# Side-chain swaps in a minibinder against a thioesterase

The target was a thioesterase family protein from Roseobacteraceae.

Target sequence: MKQDLQIGQCHTLTSVAEPSRSAMALASQGEALPDVFATPFMIADMERACAALLDPLLNSNEVSVGARIEVSHTAPTPIGSAVSATATFTEHAGALYWFDVIAQDAAGQIGKGRIARAIVDRATLMSTAGARG

Starting binder sequence: MTNEDFNAAYESADEFTFDLNIEGEDYTFILEAFRYNGSLILLLSAYDADGEEIPDFGERFDSAYFDEAWREARRIVREELS

Folding the sequences together gives this model.
Amino acid sequence: MKQDLQIGQCHTLTSVAEPSRSAMALASQGEALPDVFATPFMIADMERACAALLDPLLNSNEVSVGARIEVSHTAPTPIGSAVSATATFTEHAGALYWFDVIAQDAAGQIGKGRIARAIVDRATLMSTAGARG
Amino acid sequence: MTNEDFNAAYESADEFTFDLNIEGEDYTFILEAFRYNGSLILLLSAYDADGEEIPDFGERFDSAYFDEAWREARRIVREELS
């Protein structure tokens, strides 16, 4: 990396709970899932907020990858509502960059937890992926 | 999305259950653990004695109890999924 993150550095990503992001749109045949913002899209927004803090600091041969996601999705969000994810850098421990994450909608907090991302060499990552075949 | 669908990965999750006594009341926690796109994903939810989900457990209780629940969840992962 070009330089280290500072503890407490944060980024907020905003999006909309569009119909394509509904839990109902992800349902398998026969499942009765509610028409609310789906957990995987909350997680994706949280991951994107973490990545936004790391991306400007990466060397050209580097990528960040997810390693651990520890979250609770604690409130339903109606489709059509605005949502946000805020990542706050808390710790660089070994190979991992840890972030506190909070997701919110207009009514308040909808998710909370922490995420770890690793910075890896792009060519090494692609070689390791190929070797799994 | 070039990897496994999130919903399919979630349906194959390992599930663990544990209890904590918080301020004299027993609560049940369900930990779901699965891999998706190279990440280990841990989802933690809390239920009261009647089996009703407590969607705000991270806000309802002192932060020490939220930390205690996650400490137990991480211990289970280390011992069962390591």

Every structure and binding outcome described here was computed, and none was measured.

## Strand 3 and its flanking contacts

The first design put alanine in place of Ser39, on the binder's strand 3, and tyrosine in place of Phe66, on its helix 2. Predicted affinity rose. Ser39 had hydrogen-bonded to the backbone of target Gly66 and touched target Ile69, whereas alanine rested against target Gly66 and Ala67. Tyrosine kept the ring's contact with target Lys112, and binder Glu11 no longer lay near the like-charged target Glu31. Neither swap could be credited alone, and both entered the running best.

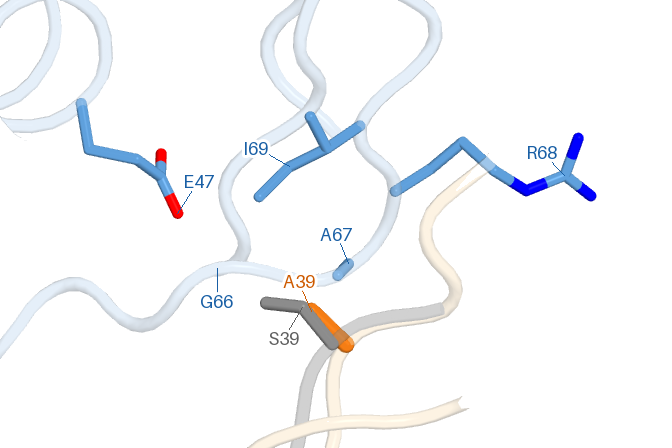
Alanine (new, orange) in place of Ser39 (old, gray), with target residues including Gly66, Ala67 and Ile69 in blue. Here and below, any dashes link polar atoms that lie close in one sampled model; the description keeps to bonds found in a majority of the models.

Strand 3 next received methionine in place of Ala39, asparagine in place of Leu40 and valine in place of Leu42. The design came out far behind in the prediction, with no reliable binding position. The leucines had paired their backbones with target Ala67, Ile69 and Val71 while leaning on target Arg68 and Glu70. Reduced nonpolar cover, or crowding by methionine, may have disturbed that pairing.

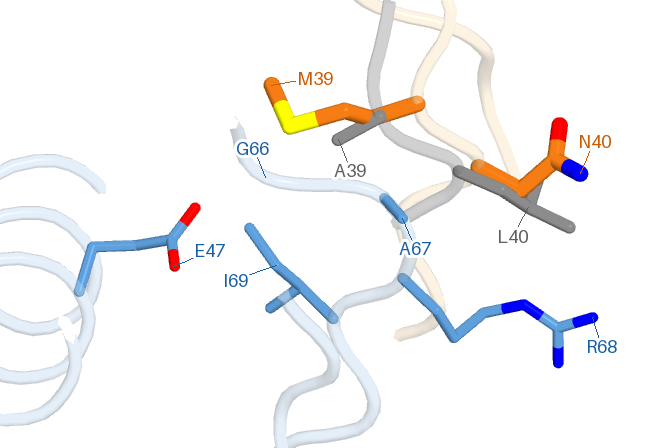
Methionine and asparagine in place of Ala39 and Leu40, overlaid on the earlier pose near target Gly66 to Ile69.

With arginine in place of Leu40, glutamine in place of Leu42 and glycine in place of the binder's loop residue Glu59, predicted affinity fell sharply. Glu59 had hydrogen-bonded to target Gln109, which a glycine has no side chain to reach, and the new arginine may have repelled target Arg68. The modelled complex was too uncertain to confirm either idea.

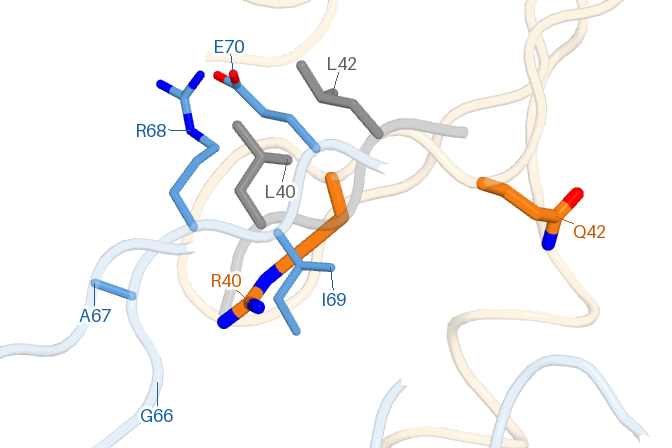
Arginine and glutamine in place of Leu40 and Leu42, overlaid on the earlier pose near target Arg68 and Glu70.

Lysine in place of Phe6, on the binder's helix 1, came with glutamate in place of Leu42 and threonine in place of Glu59. The set was predicted to be very harmful, and no dependable arrangement emerged. Phe6 had lain against target Pro40 and Ile43, a nonpolar patch probably ill suited to lysine. Glu42 would also have faced the matching charge of target Glu70.

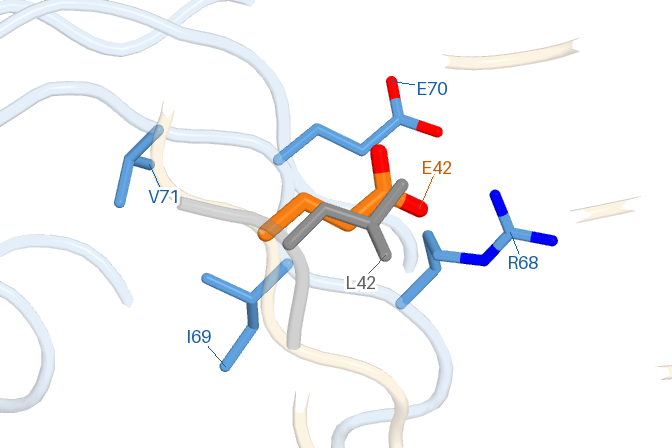
Glutamate in place of Leu42, overlaid on the earlier pose near target Arg68 to Val71.

Another design carried alanine in place of Phe6, tyrosine in place of Leu40 and alanine in place of Tyr66. It finished far behind in the prediction, its placement unresolved. The alanines removed rings that had met target Pro40, Ile43 and Lys112, while tyrosine added bulk where leucine had met target Arg68. Any of these could have been responsible.

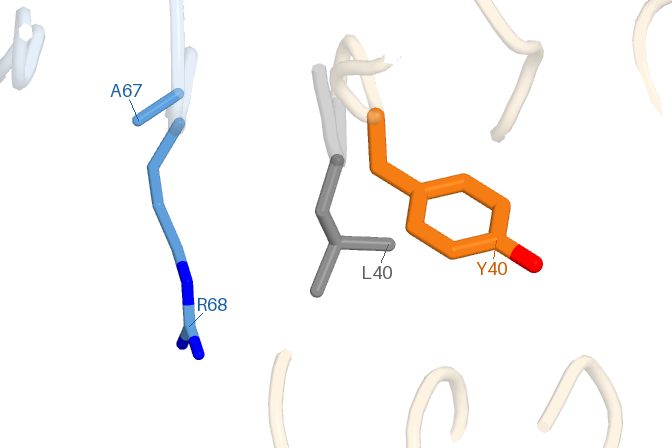
Tyrosine in place of Leu40, with target Ala67 and Arg68.

## The loops and helix 2

Two swaps in the binder's loops, aspartate in place of Asn37 and glycine in place of Asp56, were predicted to be harmless but brought no gain. Neither original residue had touched the target consistently, and of the replacements only Gly56 grazed it, at target Thr74. Binder Pro55 stopped resting on that threonine and Glu59 lost its hydrogen bond to target Gln109, apparently at little cost. The running best stood.

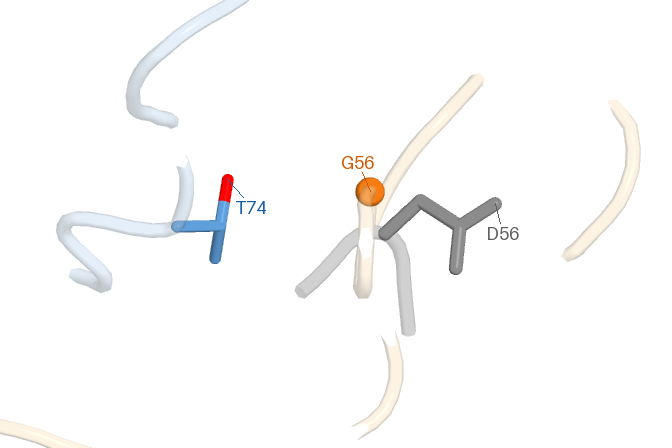
Glycine in place of Asp56, with target Thr74.

Methionine in place of Pro55, aspartate in place of Gly58 and leucine in place of Arg60, all in one binder loop, left predicted affinity about level. Met55 touched target Thr74 and Ala75 but lacked proline's backbone hydrogen bond. Asp58 formed a salt bridge with target Lys112 and a hydrogen bond to target Gln109, as Glu59 lost its own. Position 60 still had no stable contact. Gains and losses may have cancelled, and the swaps were dropped.

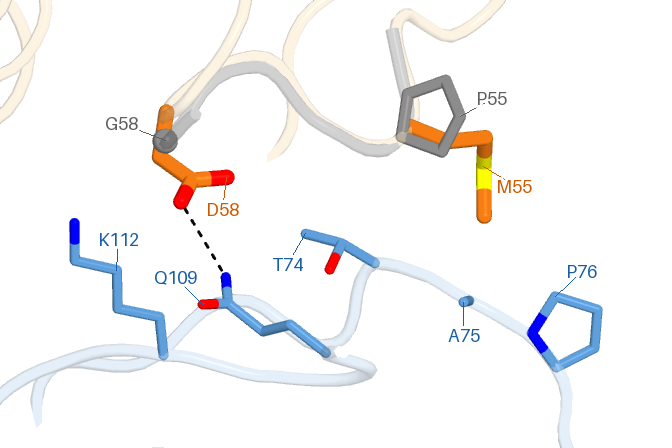
Methionine and aspartate in place of Pro55 and Gly58, with target Thr74, Gln109 and Lys112.

The binder then took methionine in place of Phe6, serine in place of loop residue Phe57 and tyrosine in place of Arg74 on helix 2. Predicted affinity fell steeply, and the new contacts could not be assigned. Arg74 had formed a salt bridge with target Glu70, which tyrosine cannot supply. Phe57 had only brushed target Ser72 but might have supported the binder's fold, and losing the Phe6 ring may also have contributed.

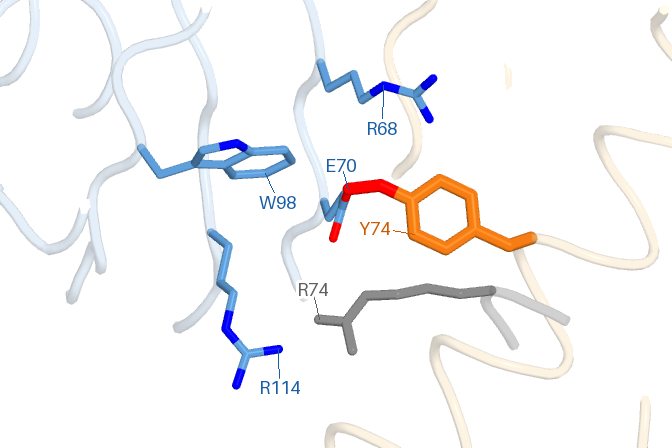
Tyrosine in place of Arg74, with target Arg68, Glu70 and Arg114.

Aspartate in place of Gly58 returned, now with arginine in place of Glu59 and glutamate in place of Val77 on helix 2. This design came out ahead in the prediction and became the running best. Glycine had scarcely reached target Lys112, whereas Asp58 lay against it and hydrogen-bonded to target Gln109. Arg59 touched that glutamine without Glu59's hydrogen bond. Val77 had lacked a stable partner, but Glu77 formed a salt bridge with target Arg68, a plausible though unisolated source of the gain. Elsewhere, binder Asn7 engaged target Leu26, and binder Glu11 again approached target Glu31.

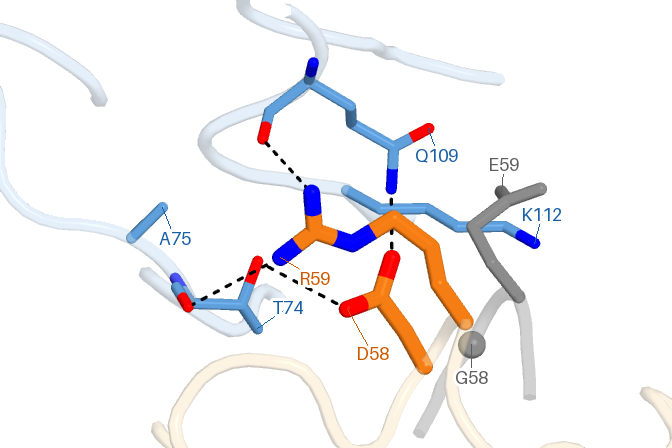
Aspartate and arginine in place of Gly58 and Glu59, with target Gln109 and Lys112.

## The helices and loop around the paired strand

On the binder's helices, methionine in place of Asn3, valine in place of Phe6 and tryptophan in place of Tyr66 made little difference to predicted affinity and were not kept. Met3 retained contact with target Phe41 but lost target Leu26, and Val6 retained target Pro40 but lost target Ile43. Trp66 left target Lys112 and skimmed target Ser72. The loop's hold on target Gln109 loosened, while binder Leu43 gained contact with target Val71, perhaps in compensation.

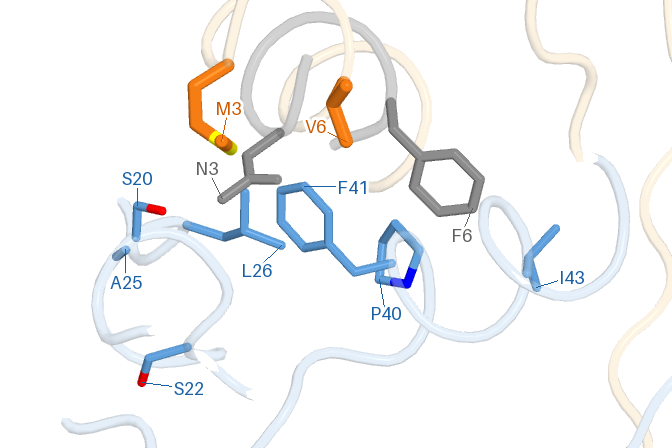
Methionine and valine in place of Asn3 and Phe6, with target Leu26, Pro40, Phe41 and Ile43.

Phenylalanine in place of Leu40, leucine in place of Arg59 and lysine in place of Glu77 put the next design far behind in the prediction. No trustworthy complex was obtained. Leu40 and Glu77 had both engaged target Arg68, and Arg59 had touched target Gln109. Lysine probably turned a salt bridge into a repulsion, and the ring may have fitted poorly beside the same target arginine.

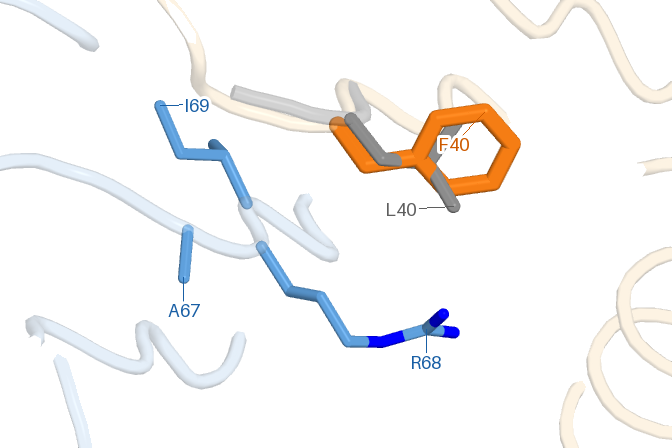
Phenylalanine in place of Leu40, overlaid on the earlier pose near target Ala67 to Ile69.

Threonine in place of Pro55 and aspartate in place of Glu77 were predicted to be neutral, so the running best stayed. Thr55 kept the contact with target Thr74 and added a backbone hydrogen bond, while binder Asn7 lost its bond to target Leu26. Asp77 still bridged to target Arg68, suggesting that charge mattered more there than length.

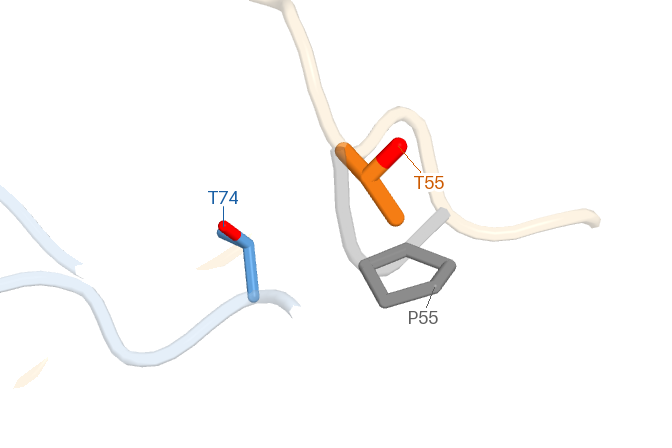
Threonine in place of Pro55, with target Thr74.

When the binder carried valine in place of Leu44, on strand 3, and glutamine in place of Arg74, predicted affinity fell. Valine preserved the backbone hydrogen bonds to target Val71 and Ser72. Glutamine removed a like charge near target Arg114 but reduced the salt bridge with target Glu70 to a hydrogen bond. That lost attraction was a likely cost, although valine could have shared the blame.

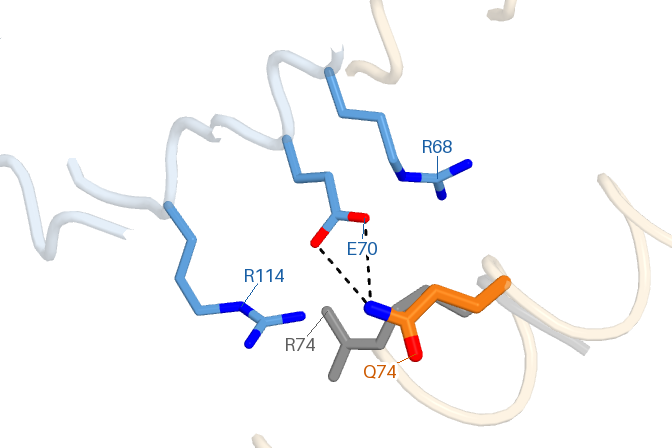
Glutamine in place of Arg74, with target Glu70 and Arg114.

A design with leucine in place of Asn3 and tryptophan in place of Leu40 came out behind in the prediction. Leu3 added target Pro40 to asparagine's contacts with target Leu26 and Phe41. Trp40 maintained the backbone pairing but no longer lay against target Arg68. The flexible leucine may have fitted along that arginine better than a broad, rigid ring.

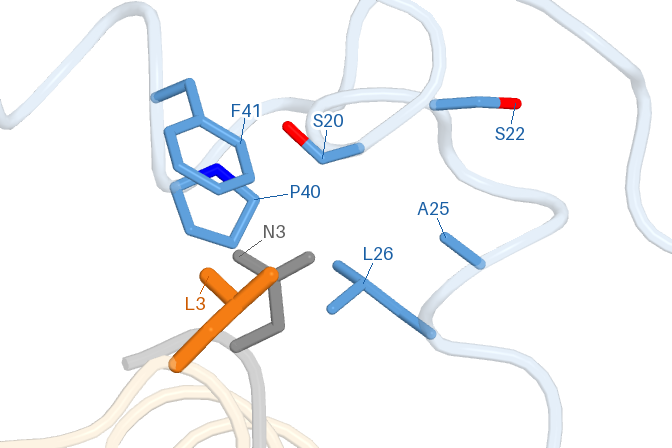
Leucine in place of Asn3, with target Leu26, Pro40 and Phe41.

Glycine in place of Phe6, asparagine in place of Asp58 and lysine in place of Tyr66 were together predicted to be severely harmful. The binder could not be placed with confidence. Glycine offered no side chain to target Pro40 and Ile43 and may have loosened helix 1. The other swaps removed a negative charge and added a positive one at positions that had touched target Lys112, plausibly creating repulsion.

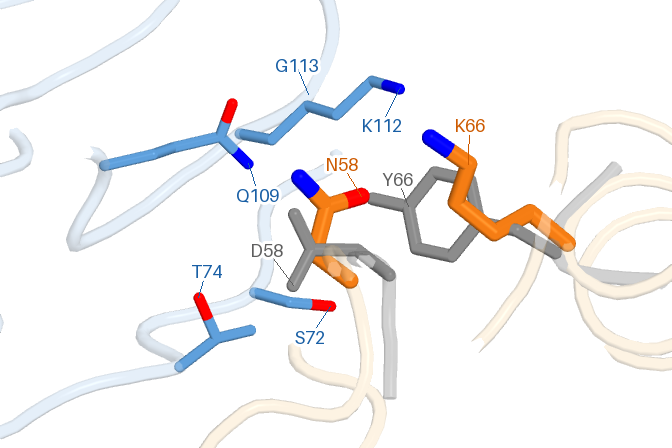
Asparagine and lysine in place of Asp58 and Tyr66, overlaid on the earlier pose near target Gln109 and Lys112.

In the binder's loop, lysine in place of Asp58 and methionine in place of Arg59 lowered predicted affinity. Lys58 still touched target Lys112, but now opposed its charge and lacked aspartate's hydrogen bond to target Gln109. Met59 also lost touch with that glutamine. Both repulsion and lost contact probably counted.

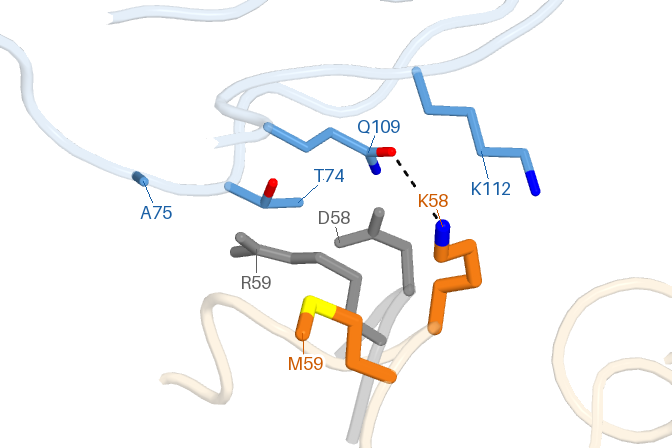
Lysine and methionine in place of Asp58 and Arg59, with target Gln109 and Lys112.

Arginine in place of Glu11 on helix 1 was combined with valine in place of Ile41 on strand 3 and alanine in place of Arg71 on helix 2. Predicted affinity rose, and all three joined the running best. Where Glu11 had confronted the negative target Glu31, arginine formed a salt bridge with it and hydrogen-bonded to target Ser28. Val41 kept the contact with target Ile69, and binder position 71 had no lasting contact either way. The charge reversal was the likeliest cause, though it was never tried alone.

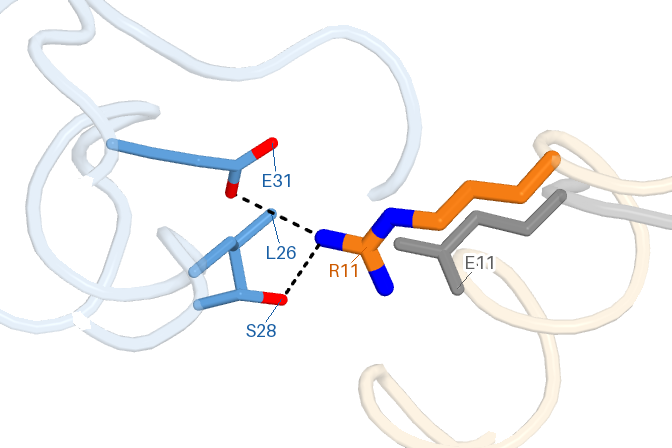
Arginine in place of Glu11, with target Ser28 and Glu31.

With methionine in place of Leu43, methionine in place of Pro55 and aspartate in place of Tyr65, the binder came out far behind in the prediction and shifted on the target. On strand 3, Met43 met target Thr39, where leucine had lightly touched target Ile43 and Val71. Met55 stayed against target Thr74 without the backbone hydrogen bond. Arg11 lost its bond to target Ser28, and Asp58 lost a salt bridge it had been making with target Lys112. Helix 2 position 65 had no stable target contact before or after, so any effect there was presumably indirect.

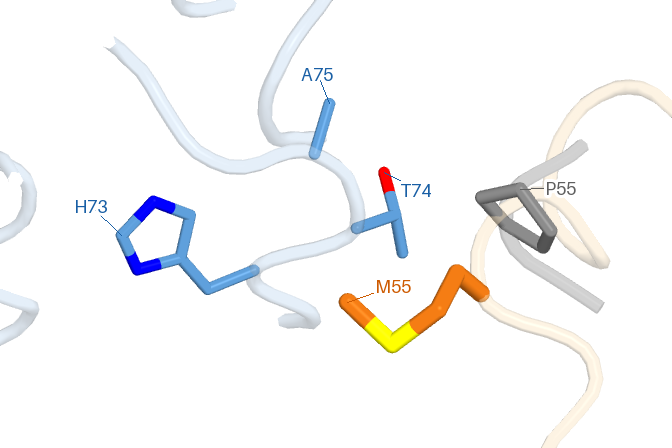
Methionine in place of Pro55, with target His73, Thr74 and Ala75.

## The whole interface

The best design overall was the one that introduced Arg11, Val41 and Ala71 while inheriting Ala39, Asp58, Arg59, Tyr66 and Glu77. It came out far ahead of the starting binder in the prediction, with a confidently modelled interface.

Final binder sequence: MTNEDFNAAYRSADEFTFDLNIEGEDYTFILEAFRYNGALVLLLSAYDADGEEIPDFDRRFDSAYYDEAWAEARRIEREELS

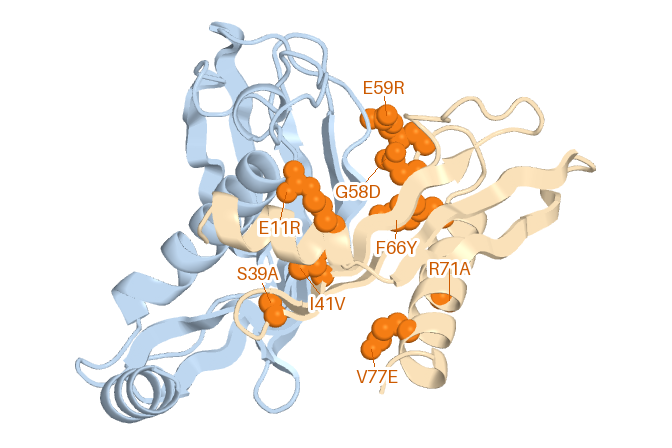
The final complex, with the target pale blue, the binder pale orange and side chains changed from the start as orange spheres.

The predictions favored a binder strand pairing through positions 40, 42 and 44 with target Ala67 to Ser72, carrying a small residue at 39 and leucines at 40 and 42. They also favored a nonpolar side chain at binder position 6, against target Pro40, and an aromatic one at 66. Around this core they preferred complementary charges: Arg11 for target Glu31, Asp58 for target Lys112, Arg74 for target Glu70, and either acid at 77 for target Arg68.

Lower predicted affinity accompanied polar or aromatic residues at binder position 40, every replacement of Leu42, lysine or a very small residue at 6, and loss or reversal of charge at 58, 74 or 77. Because the swaps always came in groups, each of these preferences remained an inference.